The binder, an antibody Fv, covers a surface of ribosomal protein uL18 from Thermus thermophilus where a helix runs beside a short stretch of sheet. Leucine, valine and alanine side chains form a hydrophobic patch there, bordered by charged residues and loops.

Target: ARLTAYERRKFRVRNRIKRTGRLRLSVFRSLKHIYAQIIDDEKGVTLVSASSLALKLKGNKTEVARQVGRALAEKALALGIKQVAFDRGPYKYHGRVKALAEGAREGGLEF

Starting design: VH: EVQLVQSGAEVKKPGSSVKVSCKASGGEYNIYYDSWVRQAPGQGLEWMGGIFPYLRRTNYAQKFQGRVTITADESTSTAYMELSSLRSEDTAVYYCARGYAEEPDLLASWGQGTLVTVSS VL: NFMLTQPHSVSESPGKTVTISCTRSSGDIEFSPVYWYQQRPGSAPTTVIYRNTERFSGVPDRFSGSIDSSSNSASLTISGLKTEDEADYYCQSLDGRSPNKVFGGGTKLTVL

The two are predicted to dock like this:
Amino acid sequence: ARLTAYERRKFRVRNRIKRTGRLRLSVFRSLKHIYAQIIDDEKGVTLVSASSLALKLKGNKTEVARQVGRALAEKALALGIKQVAFDRGPYKYHGRVKALAEGAREGGLEF
Amino acid sequence: EVQLVQSGAEVKKPGSSVKVSCKASGGEYNIYYDSWVRQAPGQGLEWMGGIFPYLRRTNYAQKFQGRVTITADESTSTAYMELSSLRSEDTAVYYCARGYAEEPDLLASWGQGTLVTVSS
Amino acid sequence: NFMLTQPHSVSESPGKTVTISCTRSSGDIEFSPVYWYQQRPGSAPTTVIYRNTERFSGVPDRFSGSIDSSSNSASLTISGLKTEDEADYYCQSLDGRSPNKVFGGGTKLTVL
């Protein structure tokens, strides 16, 4: 089956990150919400997650994304996770995706 | 729901070490974080450190760095906390507490506590 | 590093409402969730509130949690006080830059 351009971008970024062997901070955004996870690709397990939906966050979407990033980082640090690889997925490093990354760094994650 | 059962009370001399165990039974989640918290007589709760067995990572409070060692044996479902170079001010009840990766800051389940008395 | 400051003791009559405060000395209370634990005499602590406002399983709805950014504090409110609520209550939070868990000094609740 043929992959879409979206799928090709997503897999290209993910495969590059998997070669590092680091835990992967993965971002997904929808029209209303933004989601983030830290994934152990070797075992196929999500270790932590945060989202604007689960946190019931409302307001400016960029600021909401920052708060999701901070929340994810706090959970990660509680488990001793400090270093991750940021997986922007098929999205440009801009807007809400950038804000989430900045929030995660503010919360203490390194990438 | 997980039950945490700790080893029995201990009386120790200054300068020695103590190792407290915490055996988990029941519970179905396999991604968890175990913390150790102590409480001196008449005092409040004090977090000492914890272990995330999934990644074999430990964290220690700065106050205890160098004196505390936290380990886990997943084959026996048992966590351990060893405190060395004991002093009289280490007299306290020592608790293990379990949180889960989805809410790792929460200490959802607690052991019954282990009294460690340090006296000469 | 930071501290969580609680009143040493509070008291109130059965049926009334009490509020226990937990003030964060540095860093914004909004950025690190607050947890509340109850400890009855001679017993291990048990969870009452997690993530600022969420009641733990089995906790009566007369227990509630809140935060107030202007005073940089969290609060545990217990309405319809019962004698069984007499216990020590601890708040807990994290430093956003470390895995350290920090407890407040604890509050002894007496129900008269």

HC and LC mark the binder's heavy and light chains, each numbered sequentially rather than by an antibody scheme. Every structure here is computed, and every gain, loss or tie is likewise an estimate, not a measurement. Each variant is compared with the baseline, the best design up to that point.

Variant 1 combines HC Y54->E, HC N59->Q and HC D105->V. HC Y54, in CDR-H2, hydrogen-bonds to target D40 and lies against D40, K43, V45 and L47. HC N59 grazes target L79 and G80, and HC D105 sits near the similarly charged target E74. Computed binding goes down sharply. HC E54 retains only target L47 and a backbone hydrogen bond to K43, while HC Q59 meets target G80 and HC V105 meets target E74 and A78. Trading a well-seated ring for an acid near target D40 is the likeliest cost, though the mutations are not separated.

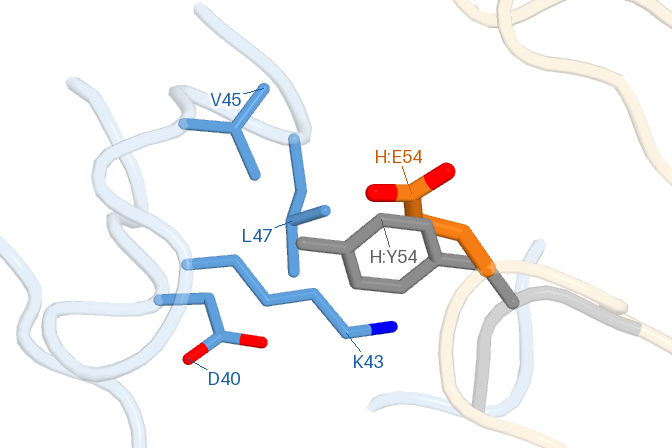
HC Y54->E beside target D40, K43, V45 and L47, with the old side chain gray, the new one orange and target residues blue. Throughout, dashed lines are the polar contacts of just the one model drawn; the text goes by what most predictions agree on, which may be fewer bonds.

Variant 2 carries LC F31->Q, LC P33->H and LC R51->E. In CDR-L1, LC F31 rests on target R70 and LC P33 brushes target E74. LC R51, in CDR-L2, contacts target L55 near the positive K75. The variant comes out behind in the prediction. LC H33 gains a backbone hydrogen bond to target E74, but LC Q31 only skims that residue and LC E51 has no lasting partner. Lost packing may outweigh any relief of charge repulsion.

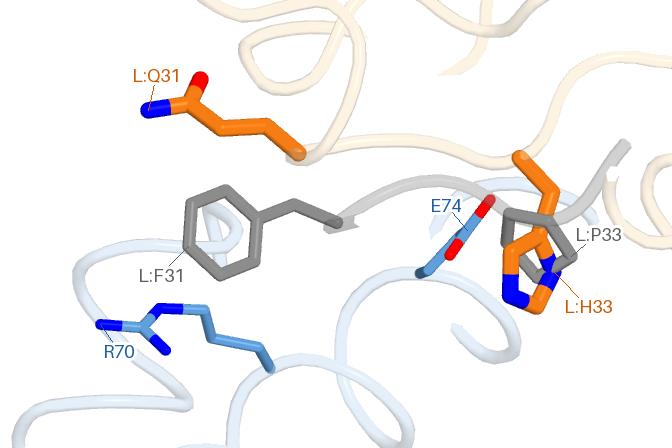
LC F31->Q and LC P33->H with target R70 and E74.

Variant 3 makes HC E102->Y, HC P104->Q and LC P33->Y. In CDR-H3, HC E102 has a backbone hydrogen bond to target K75, and HC P104 nestles against target K75, A78 and L79. LC P33 lightly touches target E74. Computed binding goes far down, and the Fv can no longer be placed reliably. Losing the rigid proline could unsettle the loop, but the other mutations may contribute.

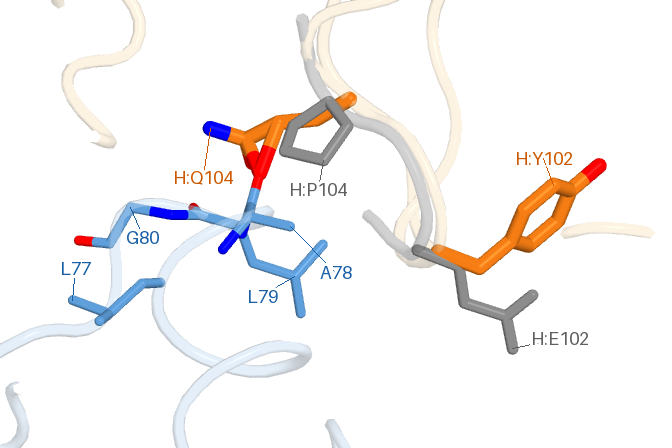
HC P104->Q and HC E102->Y with target L77, A78, L79 and G80, the old binder laid onto the new pose.

Variant 4 introduces HC Y33->L, HC D105->N and LC T53->D. HC Y33, in CDR-H1, contacts target L79, HC D105 lies near target E74, and LC T53 has no stable contact. This one comes out ahead in the prediction, and all three mutations enter the baseline. HC L33 still covers target L79, now joined by HC A101. HC N105 grazes target E74 and A78, and LC D53 stays unengaged. Removing an acid beside an acid plausibly helps, as might the repacking around target L79, but neither is tested alone.

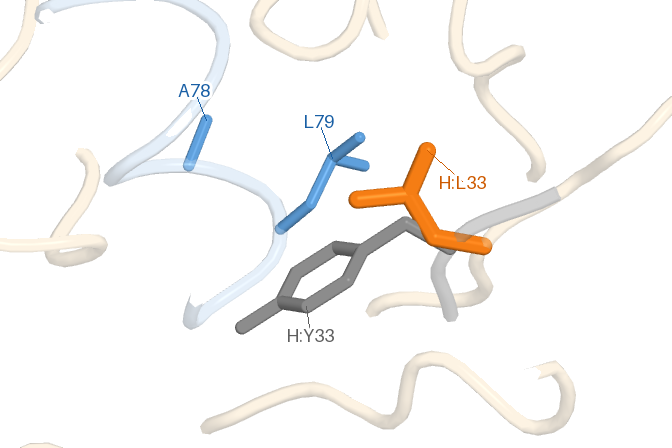
HC Y33->L with target A78 and L79.

Variant 5 brings together HC A101->R, LC L94->T and LC G96->D. HC A101 sits against target L79. In CDR-L3, LC L94 contacts target E74 and LC G96 just reaches target L77 and G107. The result falls far behind in the prediction. No dependable binding arrangement emerges, so contacts cannot show which mutation is responsible.

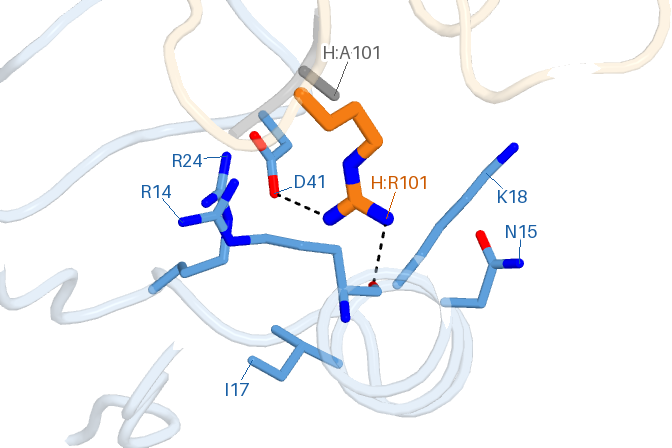
HC A101->R with target R14, N15, I17, K18, R24 and D41, the old binder laid onto the new pose.

Variant 6 is HC A101->R alone, replacing the methyl group against target L79. Computed binding again goes down steeply, with the placement uncertain. This mutation is therefore enough to cause a loss like the previous one. A long, positive side chain probably fits poorly in a loop that passes target L79 and K75.

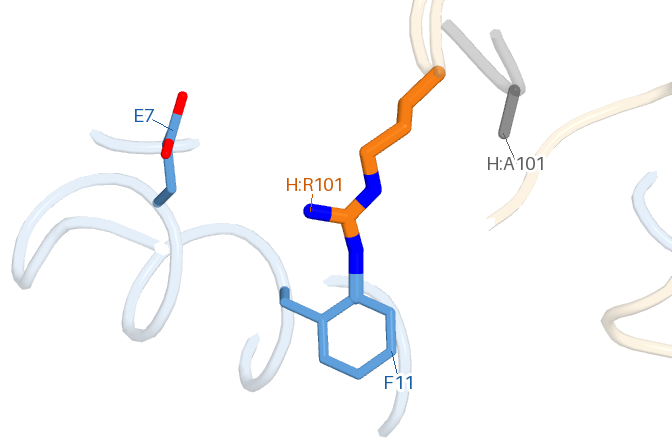
HC A101->R with target E7 and F11, the old binder laid onto the new pose.

Variant 7 is LC G96->D alone, at the glycine that skims target L77 and G107. Computed binding goes up, and the mutation joins the baseline. The aspartate itself holds no contact, but neighboring LC R97 gains a hydrogen bond to the backbone of target R105, while HC A101 eases off target L79. Replacing a flexible glycine may favor a loop shape that presents the arginine. In variant 5, the accompanying mutations mask any such benefit.

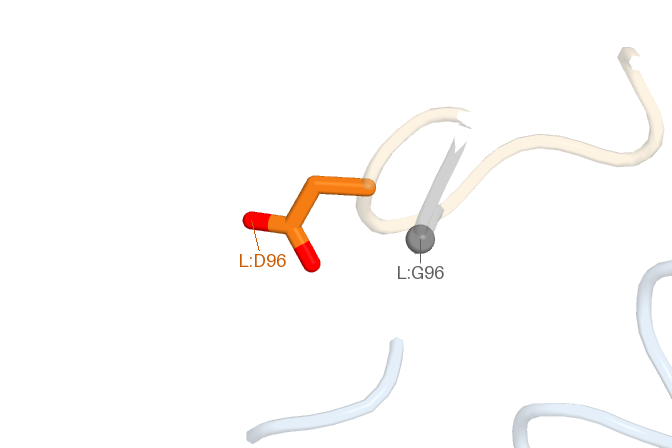
LC G96->D, with no target residue close enough to draw.

Variant 8 makes LC F31->Y, on the ring lying against target R70. Computed binding is essentially unchanged, and the baseline stands. Tyrosine keeps the same contact, suggesting that its hydroxyl adds little. Elsewhere, HC L55 picks up target L47, HC Y54 loses its packing against target D40, and LC E54 loses a salt bridge to target K56.

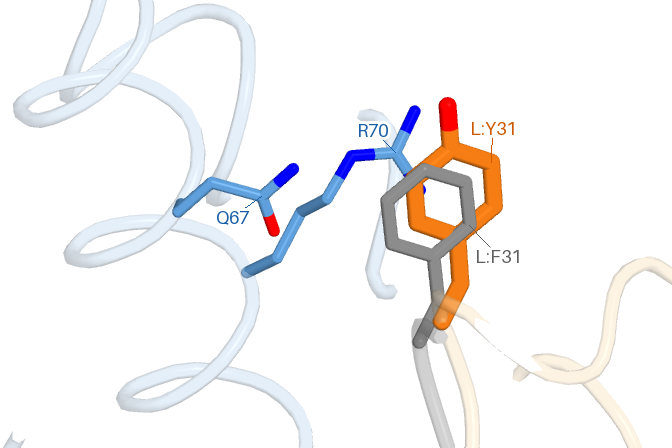
LC F31->Y with target Q67 and R70.

Variant 9 combines LC F31->Y with LC S32->Q and LC D95->E. LC F31 contacts target R70, while neither LC S32 nor LC D95 has a persistent partner in this baseline. The variant comes out slightly ahead in the prediction, and all three are kept. LC Y31 stays on target R70, LC Q32 brushes target E74, and LC E95 remains free. Since tyrosine alone is neutral, the edge probably involves the added mutations, though the contacts hardly explain it.

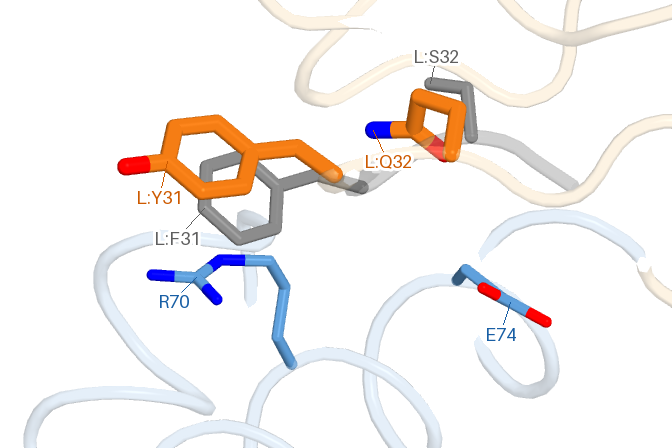
LC F31->Y and LC S32->Q with target R70 and E74.

Variant 10 reverses a CDR-H2 charge with HC R56->D, where the arginine has no regular target contact. The prediction is about level, so arginine stays. The aspartate is equally unengaged, which may be why the reversal matters little. LC P99 gains packing against target L77, and HC R57 loses it against target G80.

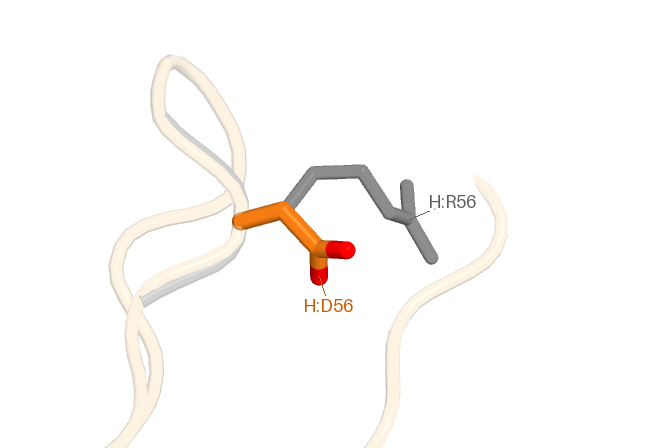
HC R56->D, with no target residue near enough to show.

Variant 11 carries HC Y100->S, HC A101->E and LC D28->S. Of these, only HC A101 reaches the target, faintly, at L47 and V48. Computed binding holds roughly steady, and none is kept. The new side chains find no firm partners. HC F52 and L55 gain target L47 and HC N59 bonds to the backbone of target A78, while HC I31 loses target V45. Glutamate is tolerated at HC 101 in this setting, hinting that arginine's problem is its charge or extra reach.

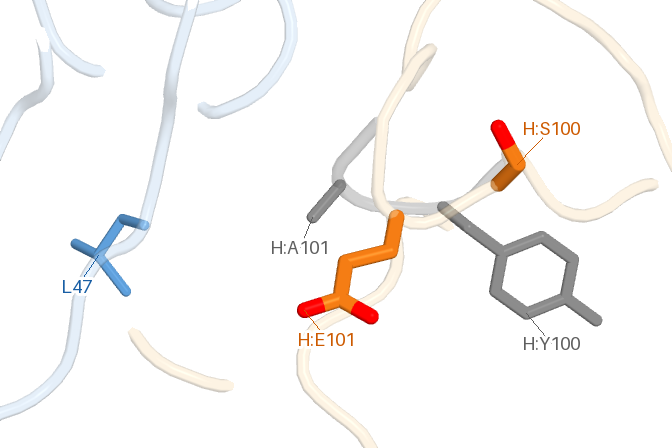
HC A101->E and HC Y100->S with target L47.

Variant 12 makes HC I31->L in CDR-H1, where isoleucine rests on target V45. Computed binding goes up slightly, and leucine is carried forward. It spans target V45 and L47. HC L55 also reaches target L47, and HC N59 hydrogen-bonds to the backbone of target L77 and A78. Moving the side chain's branch outward seems to suit this hydrophobic strand.

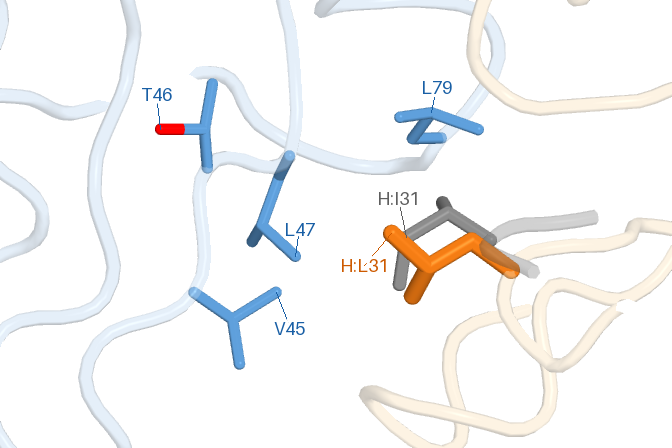
HC I31->L with target V45, T46, L47 and L79.

Variant 13 introduces HC N59->I, HC P104->K and LC P99->W. HC N59 bonds to the backbone of target L77 and A78, HC P104 fits against target K75, A78 and L79, and LC P99 contacts target L77. It comes out far behind in the prediction, without a trustworthy pose. Isoleucine cannot make side-chain hydrogen bonds, and lysine would bring positive charge toward target K75. Either could contribute, as could the bulky tryptophan.

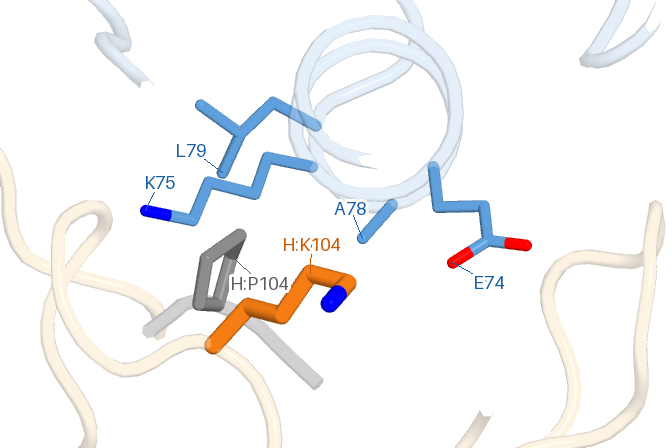
HC P104->K with target E74, K75, A78 and L79.

Variant 14 makes HC Y54->W, LC S98->W and LC P99->W. HC Y54 bonds to target D40 and covers K43, V45 and L47. LC S98 grazes target L77, and LC P99 lies against it. Computed binding goes down by a wide margin. Yet HC W54 keeps the tyrosine's partners, LC W98 brushes target K82, and LC W99 contacts target E74 and L77 and bonds to the backbone of G107. HC N59 loses its bond to target A78 and HC R57 its packing on target G80, but other contacts form. The contacts do not explain so large a drop; strain from the bulky rings is one possibility.

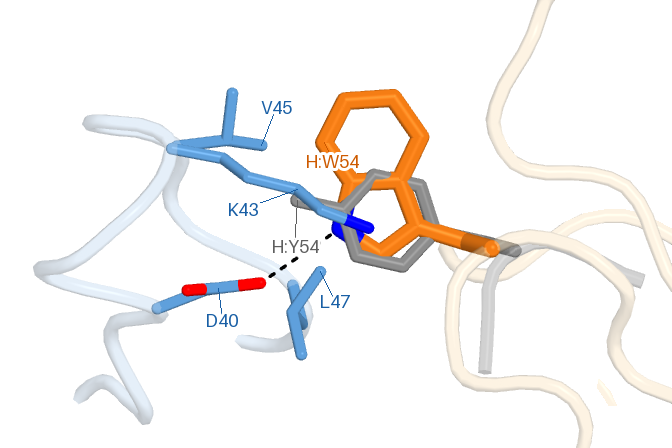
HC Y54->W with target D40, K43, V45 and L47.

The best design overall is variant 12, far ahead of the start in the prediction. It carries HC I31->L, Y33->L and D105->N, with LC F31->Y, S32->Q, T53->D, D95->E and G96->D, and its interface is modelled with confidence.

Final design: VH: EVQLVQSGAEVKKPGSSVKVSCKASGGEYNLYLDSWVRQAPGQGLEWMGGIFPYLRRTNYAQKFQGRVTITADESTSTAYMELSSLRSEDTAVYYCARGYAEEPNLLASWGQGTLVTVSS VL: NFMLTQPHSVSESPGKTVTISCTRSSGDIEYQPVYWYQQRPGSAPTTVIYRNDERFSGVPDRFSGSIDSSSNSASLTISGLKTEDEADYYCQSLEDRSPNKVFGGGTKLTVL

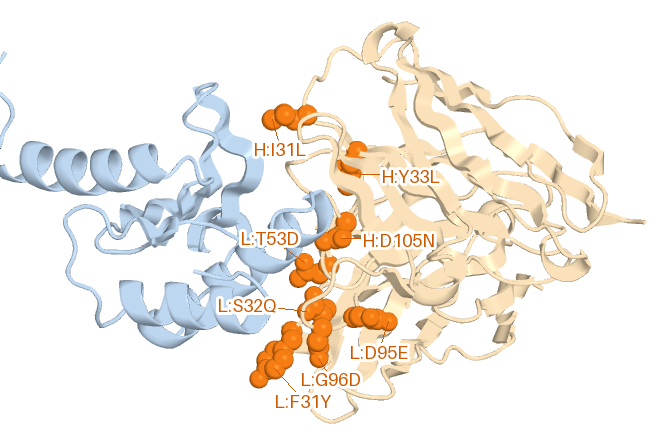
The final complex, with the target pale blue, the binder pale orange and side chains that differ from the start as orange spheres.

The predictions favor moderately sized hydrophobic side chains over target V45, L47, L79 and I81, supplied by HC L31, L33, F52 and L55. They favor keeping tyrosine at HC 54, which both packs and bonds to target D40, and proline at HC 104 against the helix, although both are only ever changed alongside other residues.

Around that core, the favored design uses polar HC R57, N59 and N105 and LC R97 to hydrogen-bond to the target's backbone, with aspartate preferred over glycine at LC 96. Either phenylalanine or tyrosine serves at LC 31 against target R70, and LC R51 and E54 pair with target E74 and K56, respectively. The clearest thing to avoid is arginine at HC 101. Evidence from combined mutations also argues against acids facing target D40 or E74, and against loading the interface with several tryptophans at once.